The target is the YlqD protein from Bacillaceae: MRIIQTAVVKKVLTKSEKQSLAQSFKKKYDQALSELEQLKFLLKRAEHQKKAEKILRIRKEIEAKEEQLQQLRFQEEQLTLLPEGTELKVSEVQYEEDLHVGMEWNEKSREIIVENGVVKEIR

The starting nanobody, numbered sequentially along its chain, is: QVQLVESGGGLVQAGGSLRLSCAASGSISSFGQLGWYRQAPGKERELVAAILRFLGVDYYADSVKGRFTISRDNAKNTVYLQMNSLKPEDTAVYYCAAKGYSSTDRYWGQGTQVTVSS

Predicted structure:
Amino acid sequence: MRIIQTAVVKKVLTKSEKQSLAQSFKKKYDQALSELEQLKFLLKRAEHQKKAEKILRIRKEIEAKEEQLQQLRFQEEQLTLLPEGTELKVSEVQYEEDLHVGMEWNEKSREIIVENGVVKEIR
Amino acid sequence: QVQLVESGGGLVQAGGSLRLSCAASGSISSFGQLGWYRQAPGKERELVAAILRFLGVDYYADSVKGRFTISRDNAKNTVYLQMNSLKPEDTAVYYCAAKGYSSTDRYWGQGTQVTVSS
Repeated sequence: MRIIQTAVVKKVLTKSEKQSLAQSFKKKYDQALSELEQLKFLLKRAEHQKKAEKILRIRKEIEAKEEQLQQLRFQEEQLTLLPEGTELKVSEVQYEEDLHVGMEWNEKSREIIVENGVVKEIR
Repeated sequence: QVQLVESGGGLVQAGGSLRLSCAASGSISSFGQLGWYRQAPGKERELVAAILRFLGVDYYADSVKGRFTISRDNAKNTVYLQMNSLKPEDTAVYYCAAKGYSSTDRYWGQGTQVTVSS
């Protein structure tokens, strides 16, 4: 009997990968900050125009953006805890497996470990 | 406001196992970091294990890697620390901690004593 199983793909966090991820968080942070400043400008205009429904909508968007900024800062702080060599789950892949009566049943998902674009280990 | 209460500590012989539990008075699903710290007499408190929600990875200190496993049950609002192959140097007061996004969302339990005899 042939079945489809799922394996977890993990990336080894090298120095360059850690730097790249940190830069990605910084880029997202800077973009969200720019959008927040745009929302603050739109809020001032809506307040001048006394458009109550628009004011309420923009304030909710500002709150969501401020929360996003806090999340990005928190993620960057968490990244500083991770030593080089940490294995981060990045995706899942499917593979075919033949089942036969009498086979061992392994409840753990297989793991594919990738380092610098190369499959390093299959567990 | 969330209260954290640890349990499961005690005296165990070297090579033994213990499972620590941390019961929360409210939802733990919103915290970005759930962890276990420990403090041995005369030493500073150190991070032992943490669930880093948004990075999708669990952190372990080098001294416990491969022996300790952190986990959570959101339905029970509980965080666990499975401690295997215990060593005398694991003797400490173990604290549960939860961190939210805001710098003011930091919560600690009262601690539970773990003593590993040789």

All structures and binding changes here are computed by a model rather than measured.

The first step is Gly32Ala/Lys99Arg. In CDR1, the Gly32 backbone hydrogen-bonds to target Gln78, while Lys99 in CDR3 rests against target Phe74. The pair is predicted to be harmful and is dropped. The variant cannot be placed reliably on the target, so no contacts show which mutation is responsible.

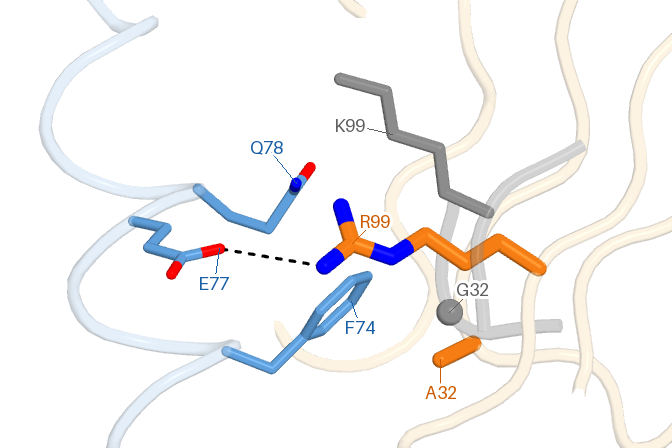
Gly32Ala/Lys99Arg near target Phe74, Glu77 and Gln78, with old side chains gray, new ones orange and target residues blue. In every panel, a dashed line is a polar contact in that particular model; only those that persist from model to model count as bonds in the text.

Gly100Glu/Tyr101Trp alters CDR3, where Gly100 grazes target Phe74 and Tyr101 lies against target Gln71 and Phe74. Predicted binding is essentially unchanged, and the starting design remains the current lead. Glu100 stays peripheral, while Trp101 additionally reaches target Glu67 and Gln70. Binder Phe54 gains contact with target Phe74, and binder Lys99 forms a salt bridge with target Glu77. The added contacts bring no evident benefit.

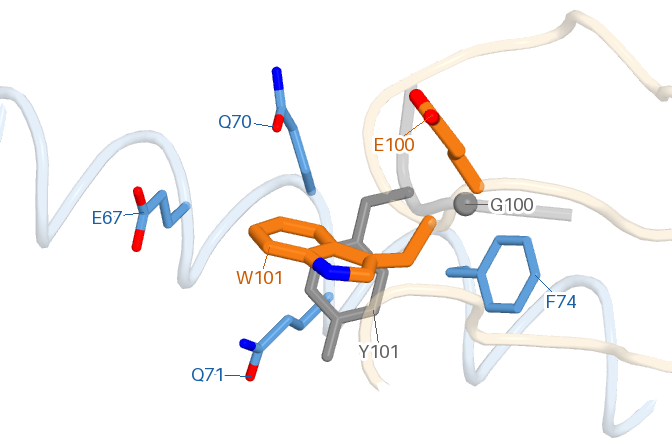
Gly100Glu/Tyr101Trp beside target Glu67, Gln70, Gln71 and Phe74.

Gly100Tyr/Tyr101Ala replaces the same two residues facing target Gln71 and Phe74. The modelled interface improves, making this the current lead. Tyr100 only brushes target Phe74, and Ala101 keeps that residue as its sole partner. Binder Phe54, however, gains packing against target Phe74 and backbone hydrogen bonds to target Gln75 and Gln78. A smaller residue at 101 may let CDR2 settle closer, although the two mutations are not tested separately.

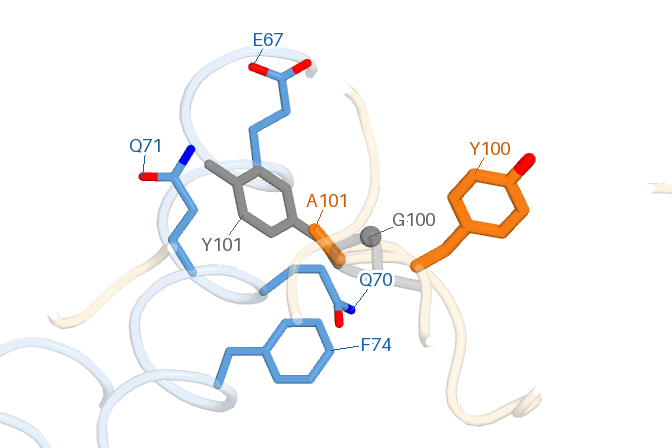
Gly100Tyr/Tyr101Ala beside target Glu67, Gln70, Gln71 and Phe74.

The next step, Phe54Tyr/Val57Phe, is in CDR2. Phe54 contacts target Gln71, Phe74 and Gln75 besides making its backbone bonds, and Val57 meets target Leu82 and Leu88. The variant is a poorer predicted binder and is set aside. Tyr54 retains the packing but loses the bond to target Gln78, while Phe57 adds target Thr86. The extra bulk may shift the loop.

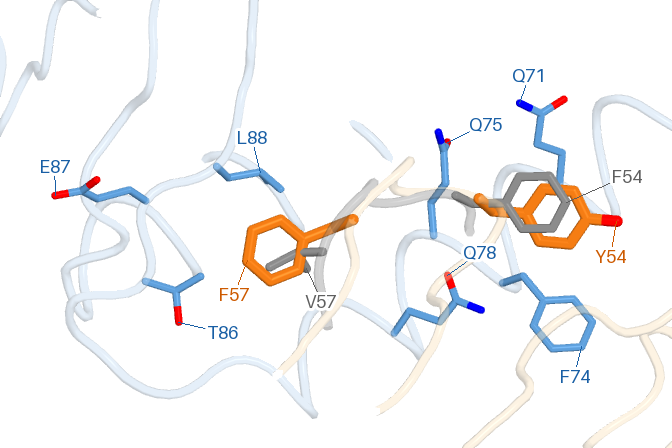
Phe54Tyr/Val57Phe with target Gln71, Phe74, Gln75, Gln78, Thr86 and Leu88.

Gly32Asp/Leu55Gln changes the glycine bonded to target Gln78 and a CDR2 leucine nestled among target Phe25, Gln75, Gln78, Leu79 and Leu82. It is predicted to destabilize the complex severely and is not kept. No dependable binding geometry emerges. A polar amide probably suits this largely hydrophobic patch poorly, and aspartate may also crowd position 32.

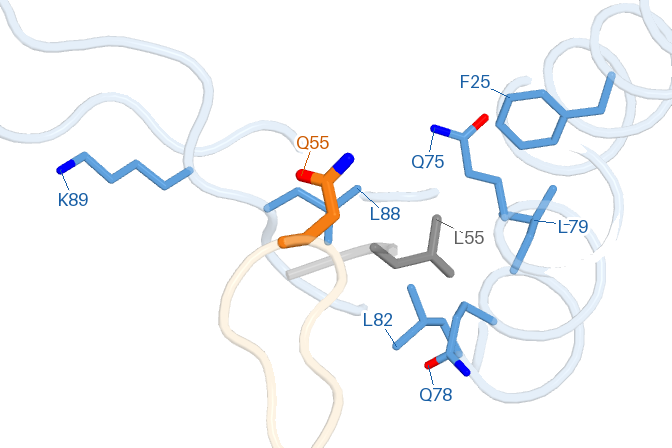
Leu55Gln among target Phe25, Gln75, Gln78, Leu79 and Leu82.

Leu55Phe/Ser102Ile replaces that same leucine and a CDR3 serine that skims target Gln70. The pair is predicted to boost binding and becomes the current lead. Phe55 keeps target Phe25, Gln78, Leu79 and Leu82 and exchanges Gln75 for Leu88, whereas Ile102 remains marginal. Binder Gln33 gains target Phe74. Binder Phe54 gains target Phe25, giving up target Gln71, Phe74 and the bond to Gln75. Fuller coverage of the hydrophobic patch is a plausible cause, though Ile102 may contribute.

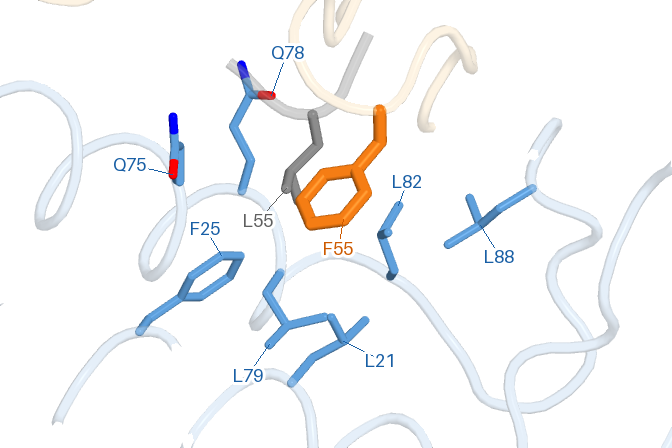
Leu55Phe among target Leu21, Phe25, Leu79, Leu82 and Leu88.

In Leu52Thr/Phe55Leu, the ring on that patch reverts to leucine, and threonine replaces a CDR2 leucine touching target Gln78, Leu81 and Leu82. The modelled interface deteriorates sharply, so the current lead stands. The variant has no trustworthy placement. Since earlier leads accommodate Leu55, the shorter, more polar Thr52 probably adds to the loss.

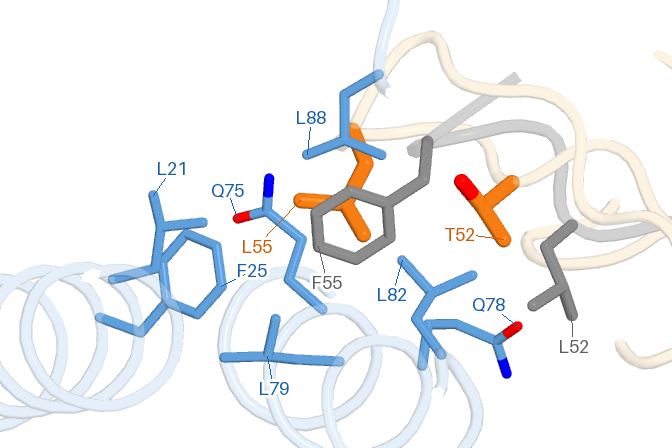
Leu52Thr/Phe55Leu with target Phe25, Gln78, Leu79, Leu82 and Leu88.

Phe55His/Ile102Lys again changes the ring lying against target Phe25 and the nearby leucines, along with an isoleucine that grazes target Glu67, Gln70 and Gln71. This step is predicted to diminish binding and is discarded. His55 keeps only target Leu88 and forms hydrogen bonds with the backbone of target Lys89, while Lys102 meets target Glu67. Binder Phe54 takes over part of the vacated patch, but both it and Gly32 lose their bonds to target Gln78. The new polar contacts apparently do not compensate.

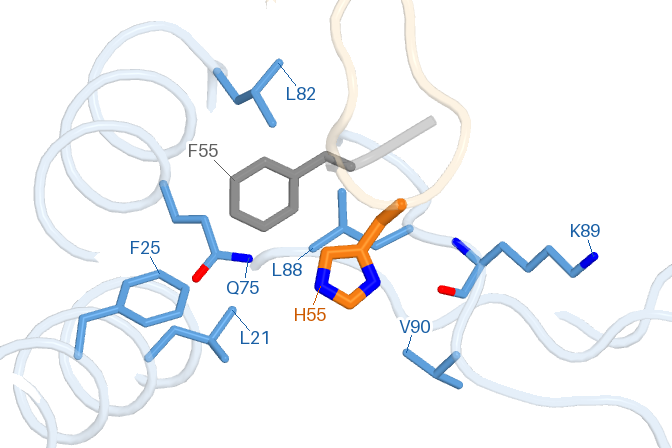
Phe55His with target Phe25, Leu82, Leu88 and Lys89.

Gly32Ile/Ile102Leu combines mutations at the glycine bonded to target Gln78 and at the same peripheral isoleucine. The result is a far poorer predicted binder, and neither mutation is retained. Ile32 preserves the backbone bond and adds contact with target Phe74, and Leu102 rests on target Gln70. Binder Lys99, though, loses a salt bridge to target Glu77. Bulk at 32 may disturb that pairing, but the contacts do not clearly explain so large a loss.

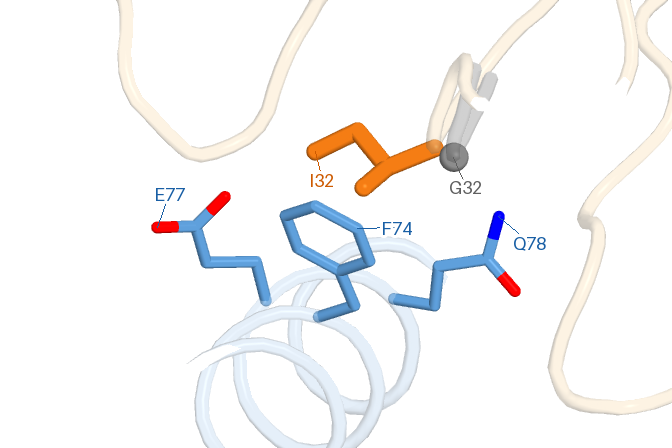
Gly32Ile near target Phe74, Glu77 and Gln78, with the old binder superimposed on the new pose.

Val57Thr/Tyr59His affects two CDR2 residues: Val57, now against target Thr86 and Leu88, and Tyr59, against target Leu81. The mutations are predicted to be harmful, leaving the current lead in place. Thr57 holds only target Leu88. His59 still touches target Leu81 and adds a hydrogen bond to its backbone. Greater polarity beside these leucines may cost more than the bond returns.

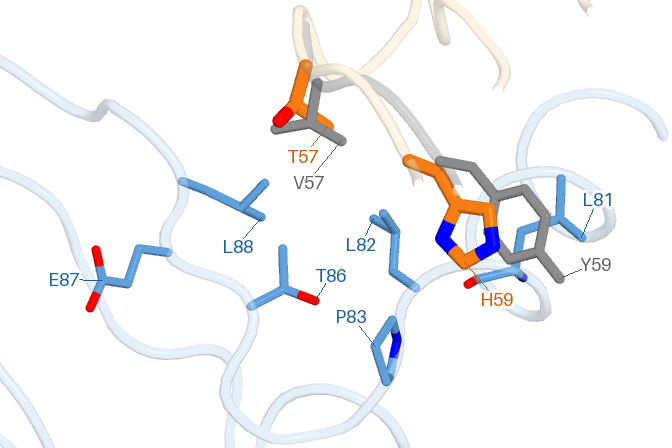
Val57Thr/Tyr59His beside target Leu81, Leu82, Thr86 and Leu88.

Gly32Arg/Phe55Asn replaces the glycine at target Gln78 and the ring covering target Phe25, Leu79, Leu82 and Leu88. Predicted binding diminishes greatly, and the variant is dropped. Its position on the target is uncertain. A small amide probably cannot cover the hydrophobic patch, and arginine may not fit at 32.

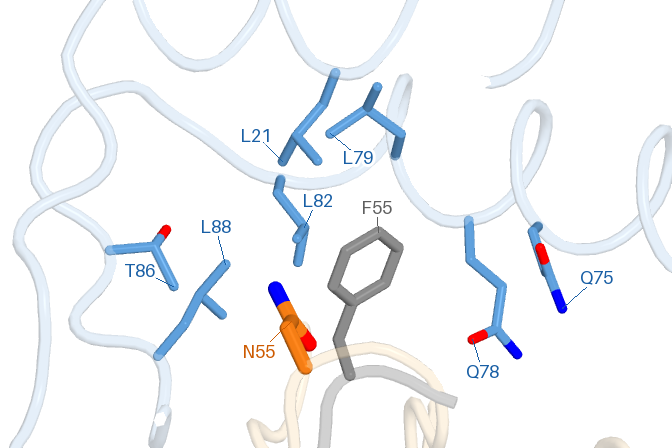
Phe55Asn, overlaid on the earlier design's pose, near target Gln78, Leu79, Leu82 and Leu88.

Next comes Leu52Gln/Arg53Asn in CDR2, where Leu52 sits against target Gln78, Leu81 and Leu82 and Arg53 scarcely reaches target Gln78. The pair is predicted to be strongly destabilizing and is rejected. There is no reliable structure to inspect, but as with Thr52, a polar group facing the target leucines is a likely liability.

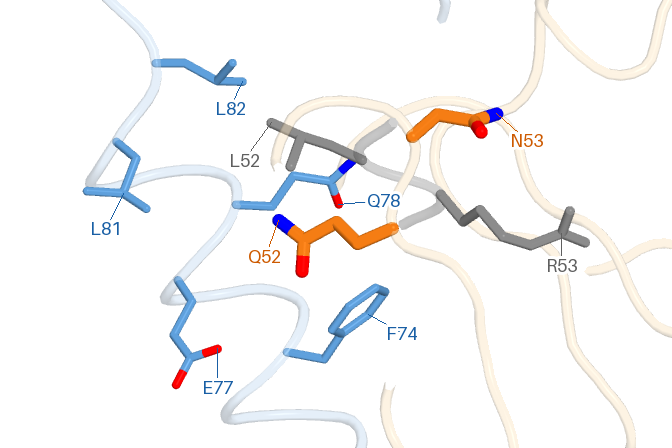
Leu52Gln/Arg53Asn with target Phe74, Gln78, Leu81 and Leu82.

Gly32Trp/Phe55Leu enlarges the residue bonded to target Gln78 and shrinks the one on the patch around target Phe25. The modelled interface deteriorates markedly, and the current lead is unchanged. No convincing arrangement is found. Leu55 is tolerated in earlier leads, which suggests that crowding by Trp32 contributes.

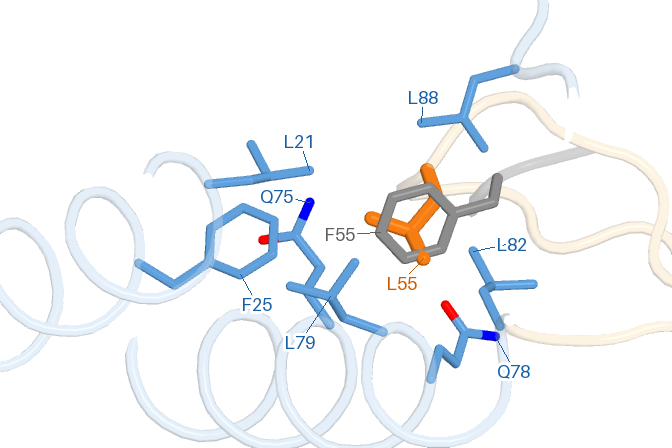
Phe55Leu among target Leu21, Phe25, Leu79, Leu82 and Leu88.

Ile102Thr/Thr104Pro alters two loosely engaged CDR3 residues: Ile102 near target Glu67, Gln70 and Gln71, and Thr104 near target Gln70. The variant is a better predicted binder and becomes the current lead. Thr102 now lies against target Gln71 and Pro104 against target Gln70. Threonine may suit this polar stretch of helix, and proline may stiffen the loop, but their effects cannot be separated.

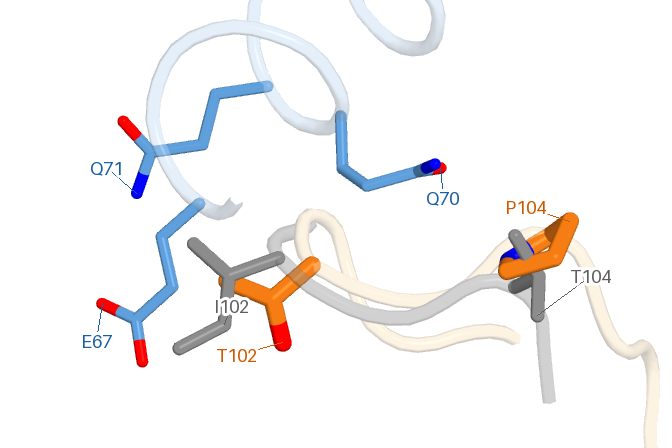
Ile102Thr/Thr104Pro beside target Glu67, Gln70 and Gln71.

Gly32Glu/Arg53Leu changes two neighbors of target Gln78, the glycine bonded to it and the arginine that brushes it. The step is predicted to destabilize the complex and is not carried forward. Glu32 touches target Phe74 but lacks the backbone bond, and Leu53 makes no lasting contact. Binder Gln33 and Phe54 also lose hydrogen bonds to target Gln78, while binder Ala101 moves from target Phe74 to Gln71. Disruption of the bonds around target Gln78 is the likely cause.

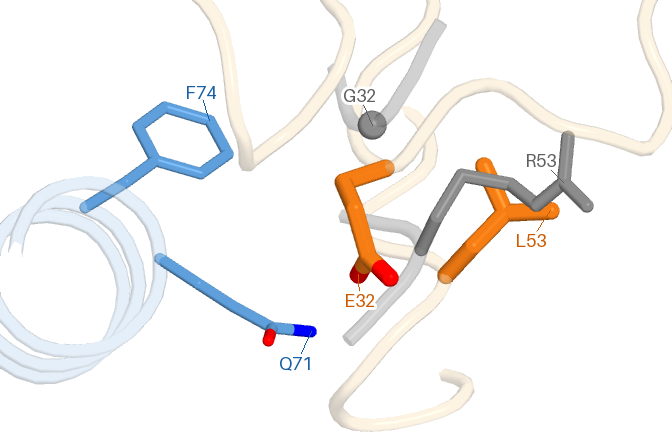
Gly32Glu/Arg53Leu with target Gln71 and Phe74.

The best design overall is Leu55Phe/Gly100Tyr/Tyr101Ala/Ser102Thr/Thr104Pro. It is a far better predicted binder than the starting nanobody, and its interface is modelled with moderate confidence. Its sequence is: QVQLVESGGGLVQAGGSLRLSCAASGSISSFGQLGWYRQAPGKERELVAAILRFFGVDYYADSVKGRFTISRDNAKNTVYLQMNSLKPEDTAVYYCAAKYATSPDRYWGQGTQVTVSS

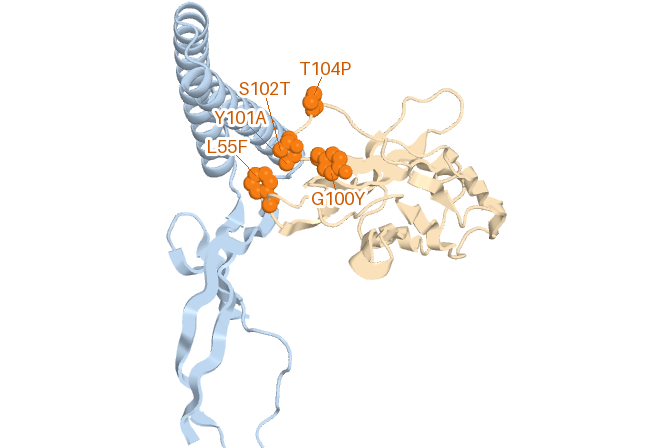
The final complex, with the target pale blue, the binder pale orange and side chains that differ from the start as orange spheres.

Against this target, the predictions favor a hydrophobic CDR2. Phenylalanine at binder position 55 covers target Phe25, Leu79, Leu82 and Leu88, supported by binder Leu52, Phe54, Val57 and Tyr59, with framework Leu47 on target Leu81. They also favor hydrogen bonds to target Gln78 from binder Gln33 and the backbones of Gly32 and Phe54. In CDR3, the preferred combination places Lys99 and a small Ala101 against target Phe74, with compact Thr102 and Pro104 on target Gln71 and Gln70.

The changes to avoid are polar residues at binder positions 52, 55 and 57, extra bulk at 54 and 57 together, and any side chain at 32. Every such variant tried is a poorer predicted binder, although each carries two mutations. Added contacts alone are an unreliable guide, particularly when they come at the expense of hydrophobic coverage or the bonds to target Gln78.